User: The target is a neutral zinc metallopeptidase from Alphaproteobacteria.

Target sequence: MARKIANAPSTAEMEAMARTALDRLPGRFTAQMGEIVLLVEEWPDKALLEGFGIENPLGLTGVYEGLPLTERSIEHSGTMPDRIRLFRRPILDEWAERGNETLEHLVAHVVIHEVGHHFGLSDEDMHALEDMAG

Starting binder: QNYTPDEIQIKIDSILEAFEDYDLEKKLSEEDRKIFEEIEEKFENNPEELTQEDYKRLYRVFEKATQ

Folding the sequences together gives this model.
Amino acid sequence: MARKIANAPSTAEMEAMARTALDRLPGRFTAQMGEIVLLVEEWPDKALLEGFGIENPLGLTGVYEGLPLTERSIEHSGTMPDRIRLFRRPILDEWAERGNETLEHLVAHVVIHEVGHHFGLSDEDMHALEDMAG
Amino acid sequence: QNYTPDEIQIKIDSILEAFEDYDLEKKLSEEDRKIFEEIEEKFENNPEELTQEDYKRLYRVFEKATQ
């Protein structure tokens, strides 16, 4: 059931959902990730949209920012943490479009998708992770 | 696709916020500005009266402004 606009999930609520999804990832991923900064923002910035070649900002629900694992060195332990940025308004729009999924499940799938692409997971592996998240 | 009233409000609220955040009003023709202002006023005063047609009209204006 769609929520009333006065009860639309806040950025803090969405951040909590995303943190839960990260905490449920299998240990082999969490051991490699190190510290992750979660950010929930209303909309992606213009520079990010340009970088992806996206005209309609509703088309970008999240992004993972960090060095690929293949480029990390053992000596980089003091560098900036990786970031997962979620874009609340695009996510809410997709949630309303689907109409039959909880926001928690949608947020988990966005997080898994971004992490999976960062680790270079196949579509099959990402689908398996998404099925485990529900 | 038919959206519930709450879904329509979420979608319209998001588009109205995008117009402000991306400074899109400057891209509107006079005709599109009238559509935008009509729907913005309805959202502020009587959001429960927003319709699927209101959303479709606003979405077209938004889509043009982002191109």
């Amino acid at each position: 059931m769609a929520r009333k606009i006065a009860n639309a999930p806040s950025t803090a609520e969405m951040e909590a959902m995303a943190r839960t999804a990260l905490d449920r990832l299998p240990g082999r991923f969490t051991a490699q990730m190190g510290e992750i900064v979660l950010l929930v923002e209303e909309w992606p910035d213009k520079a990010l949209l340009e970088g992806f070649g996206i005209e309609n900002p509703l088309g970008l629900t999240g992004v993972y920012e960090g060095l690929p694992l293949t480029e990390r060195s053992i000596e980089h332990s003091g560098t900036m943490p990786d970031r997962i940025r979620l874009f609340r308004r695009p996510i809410l729009d997709e949630w309303a479009e689907r109409g039959n999924e909880t926001l928690e499940h949608l947020v988990a799938h966005v997080v898994i998708h971004e992490v999976g692409h960062h680790f270079g997971l196949s579509d099959e592996d990402m689908h398996a992770l998404e099925d485990m998240a529900g | 696709q038919n959206y519930t009233p709450d879904e329509i409000q979420i979608k319209i609220d998001s588009i109205l916020e995008a117009f402000e955040d991306y400074d899109l009003e400057k891209k509107l023709s006079e005709e599109d500005r009238k559509i935008f202002e009509e729907i913005e006023e309805k959202f502020e005063n009587n959001p429960e009266e927003l319709t699927q047609e209101d959303y479709k009209r606003l979405y077209r204006v938004f889509e043009k402004a982002t191109q």

Advisor: All structures and binding effects discussed here are computed, not measured.

User: Round 1 makes the binder mutation E7R. Glu7, in the first helix, rests against the target's Ala96. What happens?

Advisor: The design ranks far higher and becomes the reference. Arg7 still touches Ala96, hydrogen-bonds to its backbone and reaches the target's Gly99. The gain plausibly comes from that hydrogen bond and from removing a negative charge near the target's acidic Asp93 and Glu97.

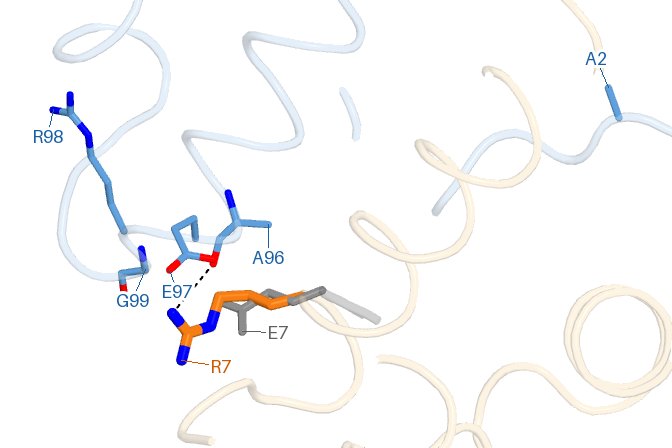
E7R near the target's Ala96 and Gly99, with the old side chain gray, the new one orange and target residues blue. Each close-up shows one of several predicted models, with close polar atoms joined by dashes; a bond that most other predictions lack is treated as absent in the text.

User: Round 2 is Y3K+R7D. Tyr3, in a loop, hydrogen-bonds to the target's Glu97, and Arg7 contacts Ala96 and Gly99.

Advisor: This pair ranks far lower, so the reference stays. No reliable binding arrangement emerges. Placing an acid near the target's acidic patch could hurt, as could losing the tyrosine, but the effects cannot be separated.

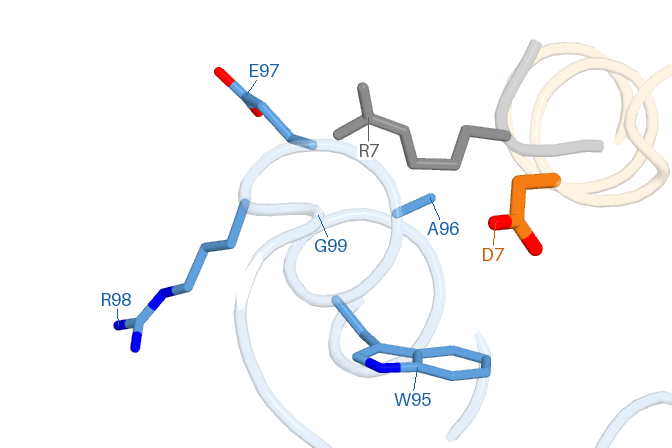
R7D with the target's Ala96, Glu97 and Gly99.

User: What about P47D in round 3? Pro47 sits in a binder loop and has no lasting contact with the target.

Advisor: The ranking hardly moves, and the mutation is not kept. Asp47 does not engage the target either, which probably explains why.

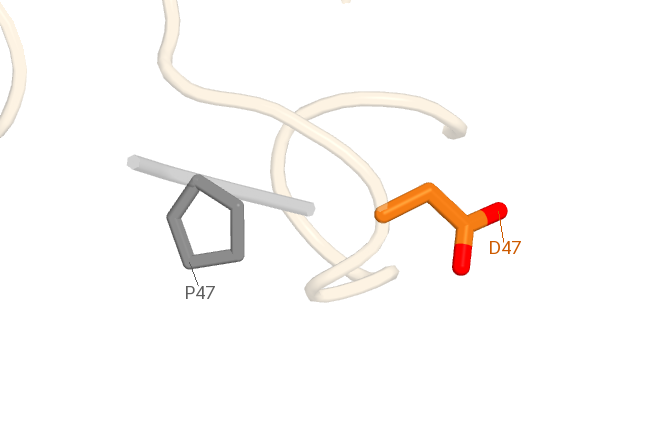
P47D, with the old binder overlaid on the new pose and no target residue close enough to draw.

User: Round 4 tries D21L in the first helix, where Asp21 lies against the target's Trp43 and hydrogen-bonds to it.

Advisor: It ranks about level with the reference, which keeps Asp21. Leucine touches Trp43 without the hydrogen bond, so nonpolar contact may make up for the lost polar one.

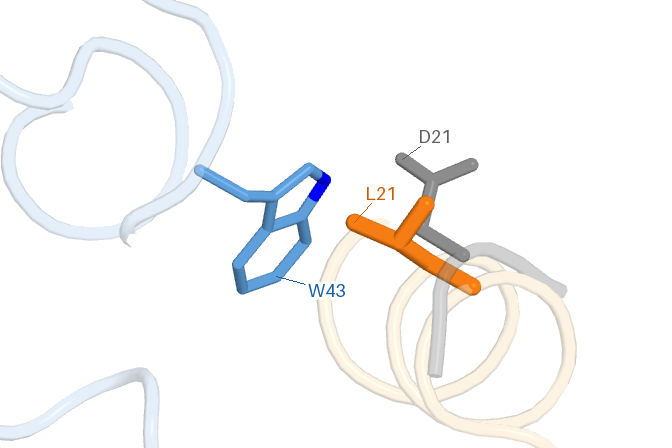
D21L beside the target's Trp43.

User: Round 5 is Q9L+F62L. Gln9 only grazes the target's Ile5, while Phe62, in the third helix, nestles against Asn56, Pro57 and Leu58.

Advisor: Together they are predicted to destabilize the complex greatly, and both are dropped. The binder's placement is too uncertain to describe contacts. Leucine may fill the aromatic ring's space poorly, though Q9L could also contribute.

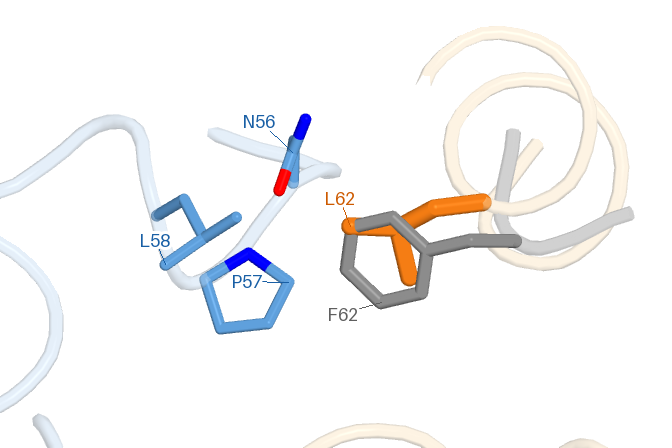
F62L with the target's Asn56, Pro57 and Leu58.

User: In round 6, S14I replaces a first-helix serine that touches the target's Asp93. How does it fare?

Advisor: It ranks higher, and Ile14 joins Arg7 in the reference. Isoleucine keeps the Asp93 contact and also reaches the target's Ile5, Trp43 and Leu92. Its branched, nonpolar side chain seems to fill a hydrophobic patch that serine is too small and polar to cover.

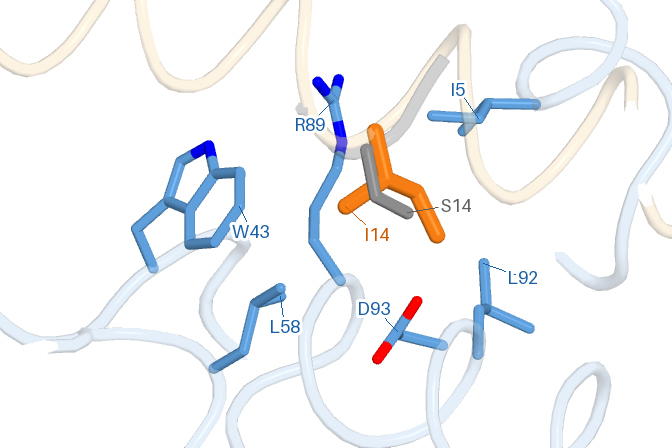
S14I among the target's Ile5, Trp43, Leu92 and Asp93.

User: Round 7 is K11E. Lys11, in the same helix, forms salt bridges with the target's Asp93 and Glu97, hydrogen-bonds to the Asp93 backbone and touches Ala96.

Advisor: A large destabilization is predicted, so Lys11 stays. The model finds no dependable way to dock this variant. Reversing the charge probably replaces the salt bridges with repulsion.

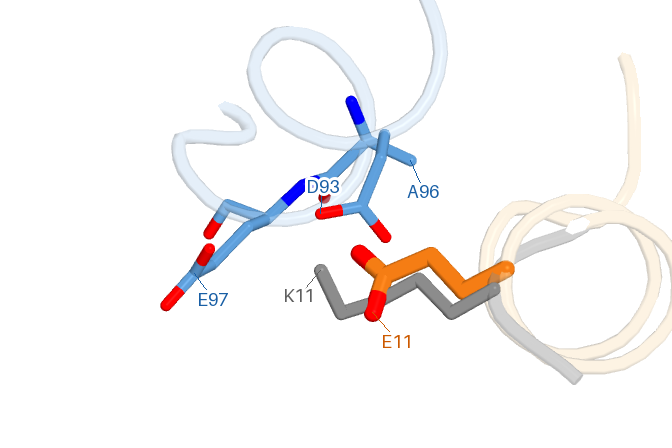
K11E with the target's Asp93, Ala96 and Glu97.

User: Round 8 combines E17D+D21K. Glu17, in the first helix, contacts the target's Arg89 and forms a salt bridge with Arg3. Asp21 still hydrogen-bonds to Trp43.

Advisor: The pair is predicted to stabilize the complex, and both enter the reference. Asp17 forms its salt bridge with Arg89 and takes over hydrogen bonding to Trp43, while Lys21 lies against that ring. The shorter acid may fit better here, but neither mutation is tested alone.

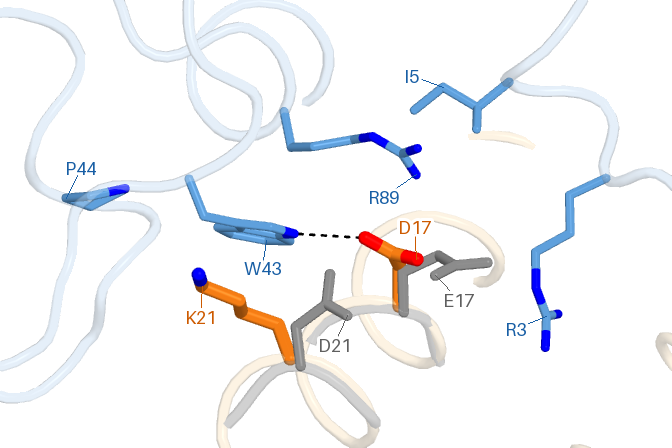
E17D+D21K near the target's Arg3, Trp43 and Arg89.

User: Round 9 is D17W+P47D. Asp17 holds the target's Trp43 and Arg89, and Pro47 still has no steady partner there.

Advisor: The result ranks far lower and is discarded. Trp17 spreads across the target's Met1, Arg3, Trp43 and Arg89 but loses the salt bridge and hydrogen bond. Since P47D alone is neutral in an earlier reference, D17W is the likely cause: bulk apparently cannot replace those polar interactions.

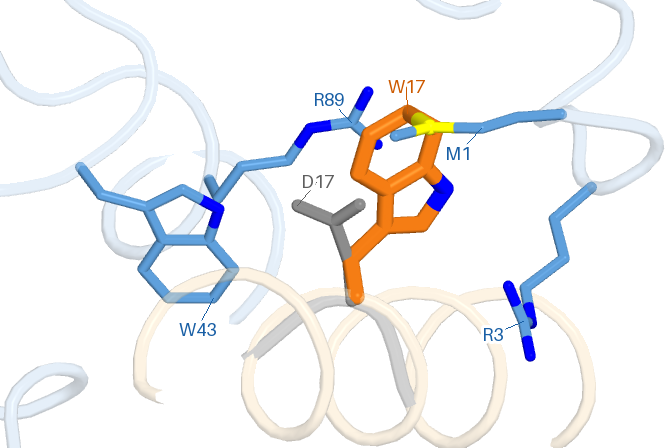
D17W with the target's Met1, Arg3, Trp43 and Arg89.

User: And Y22W in round 10? Tyr22, in the first helix, sits among the target's Trp43, Lys46, Leu49 and Pro57 and hydrogen-bonds to the Pro44 backbone.

Advisor: That ranks lower, so tyrosine remains. Trp22 touches Trp43 and Pro57 but gives up Lys46, Leu49 and the hydrogen bond. The site appears to suit tyrosine's narrower ring and terminal hydroxyl.

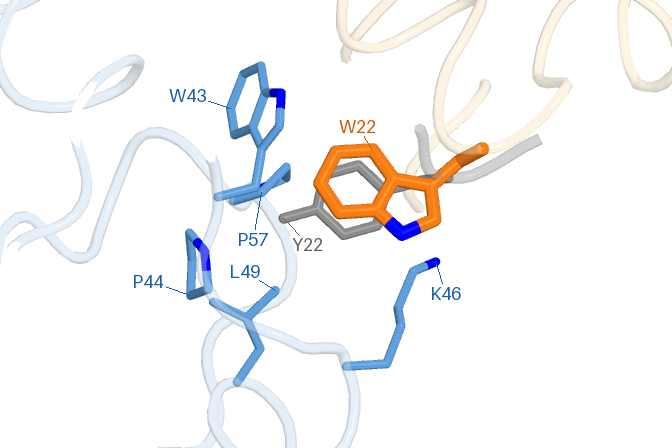
Y22W among the target's Trp43, Pro44, Lys46, Leu49 and Pro57.

User: Round 11 is Q9F. In the current reference, Gln9 leans on the target's Lys4.

Advisor: Predicted stability is essentially unchanged, and Gln9 stays. Phenylalanine touches the same lysine and finds no new partner, suggesting that a ring has little to gain here.

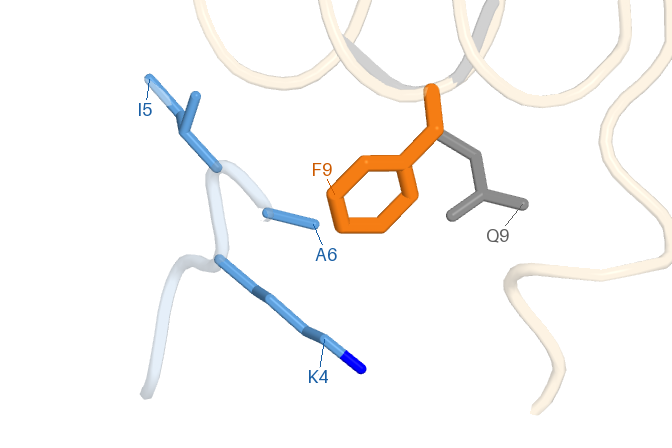
Q9F beside the target's Lys4 and Ile5.

User: Round 12 tries K11Y, replacing the lysine that pairs with the target's Asp93 and Glu97.

Advisor: This is predicted to destabilize the complex strongly and is not kept. Tyr11 touches Asp93 and hydrogen-bonds to the backbone of Ala96 and Glu97, but the salt bridges vanish, and the binder's Arg7 loses its hydrogen bond to Ala96. Taken with K11E, this suggests that position 11 needs positive charge.

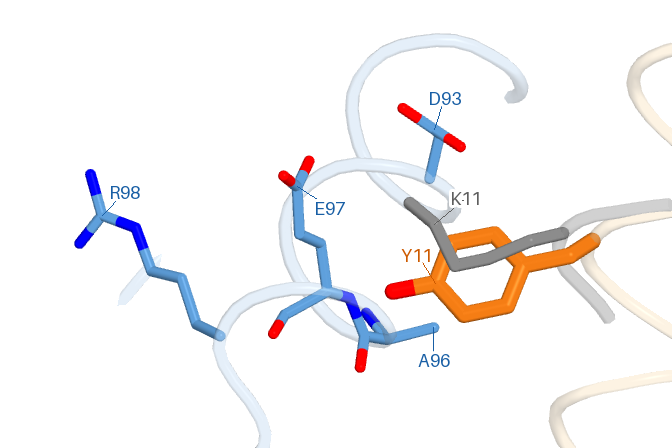
K11Y with the target's Asp93, Ala96 and Glu97.

User: Round 13 is K64H, at a third-helix position with no persistent target contact.

Advisor: The design ranks about the same, leaving the reference as it is. His64 also stays clear of the interface, so the swap presumably has little to act on.

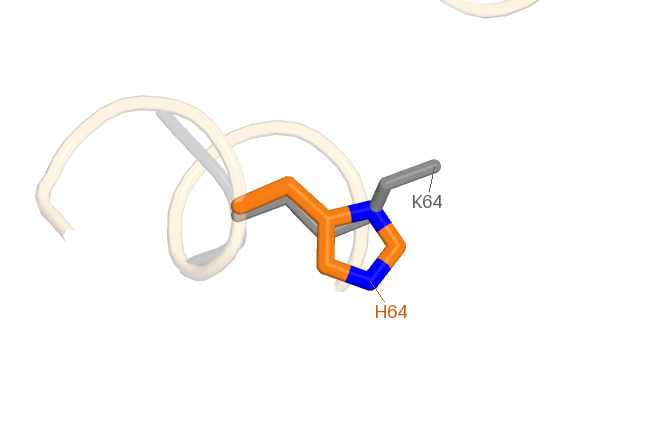
K64H, with no target residue near enough to show.

User: Round 14 combines K11Y+Y59E. Lys11 bridges the target's Asp93 and Glu97, and Tyr59, in the third helix, hydrogen-bonds to Asn56.

Advisor: It ranks far lower, and neither is retained. Tyr11 touches only Ala96, while Glu59 loses the Asn56 bond and brings negative charge near the target's Glu97. That looks unfavorable, but K11Y alone already causes a large drop, so the share due to Y59E is unknown.

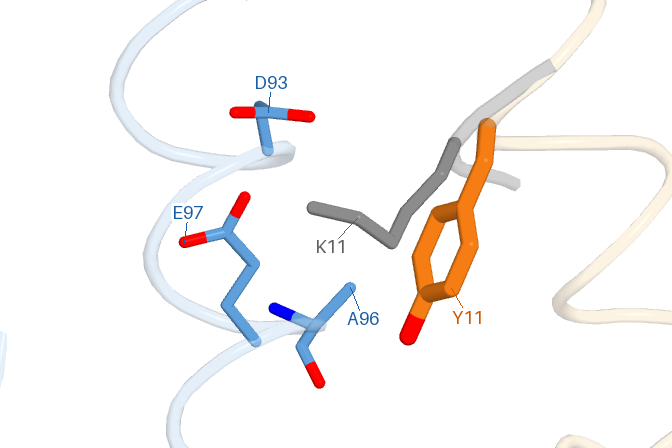
K11Y in the double mutant, near the target's Asp93, Ala96 and Glu97.

User: Round 15 is R7Q+E41A. Arg7 now hydrogen-bonds to the target's backbone at Ala96 and Arg98 and touches Gly99. Glu41, in the binder's second helix, has no regular target contact.

Advisor: There is no clear change in rank, so the reference stands. Gln7 keeps the Ala96 hydrogen bond, and Ala41 makes no lasting contact. Unless the mutations offset each other, reaching that backbone without a negative charge may matter more than being positive.

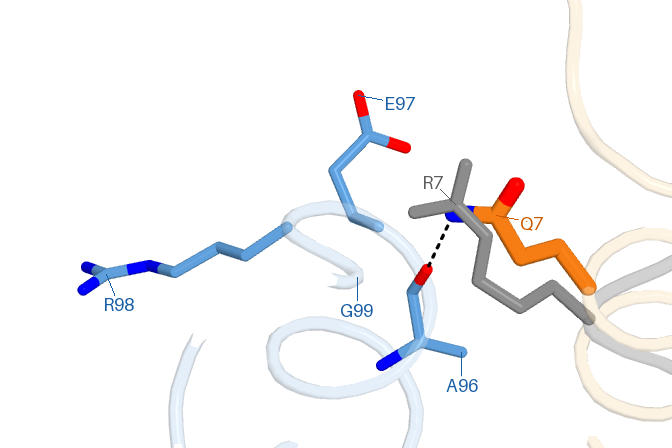
R7Q near the target's Ala96, Arg98 and Gly99.

User: Round 16 tries Q67R. Gln67, at the binder's C-terminus, rests on the target's Glu55.

Advisor: The two designs rank about equally, and Gln67 is kept. Arg67 only brushes Glu55, forming no salt bridge despite the opposite charges, perhaps because the chain end is mobile.

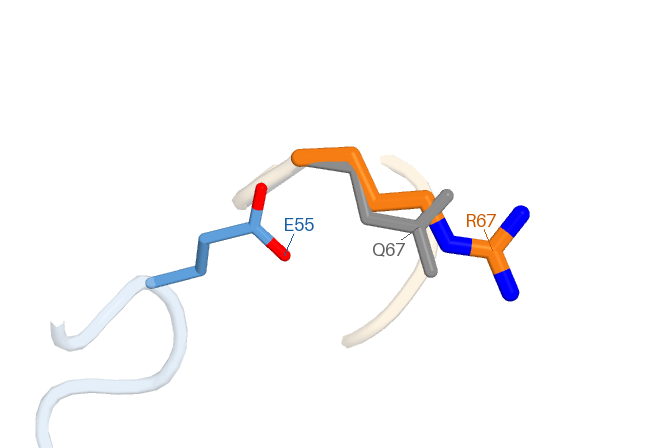
Q67R beside the target's Glu55.

User: Which design is best overall, and what does this target want?

Advisor: The best carries E7R+S14I+E17D+D21K and ranks far higher than the start, with a confidently predicted interface.

Its sequence: QNYTPDRIQIKIDIILDAFEKYDLEKKLSEEDRKIFEEIEEKFENNPEELTQEDYKRLYRVFEKATQ

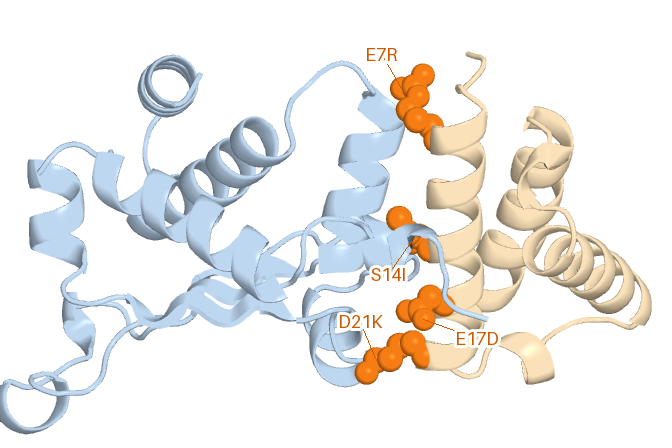
The final complex, with the target pale blue, the binder pale orange and side chains that differ from the start as orange spheres.

The predictions favor an interface carried mainly by the binder's first helix. Position 11 prefers a positive side chain facing the target's Asp93 and Glu97. Position 7 suits a long, nonacidic hydrogen-bond donor that reaches the Ala96 backbone, either arginine or apparently glutamine. Position 14 benefits from a branched hydrophobic residue against the target's Ile5, Trp43 and Leu92. At 17, the predictions favor an acid near Arg89, with aspartate ranking best alongside the binder's Lys21, and at 22 they favor tyrosine, which reaches the target's Pro44 backbone.

The binder's Tyr3, Tyr59 and Phe62 look worth keeping, although each is changed only in a pair. The changes to avoid are acids facing the target's Asp93 and Glu97, and large rings that sacrifice salt bridges or hydrogen bonds at 11, 17 or 22. Single mutations at binder positions 9, 47, 64 and 67 bring little predicted change.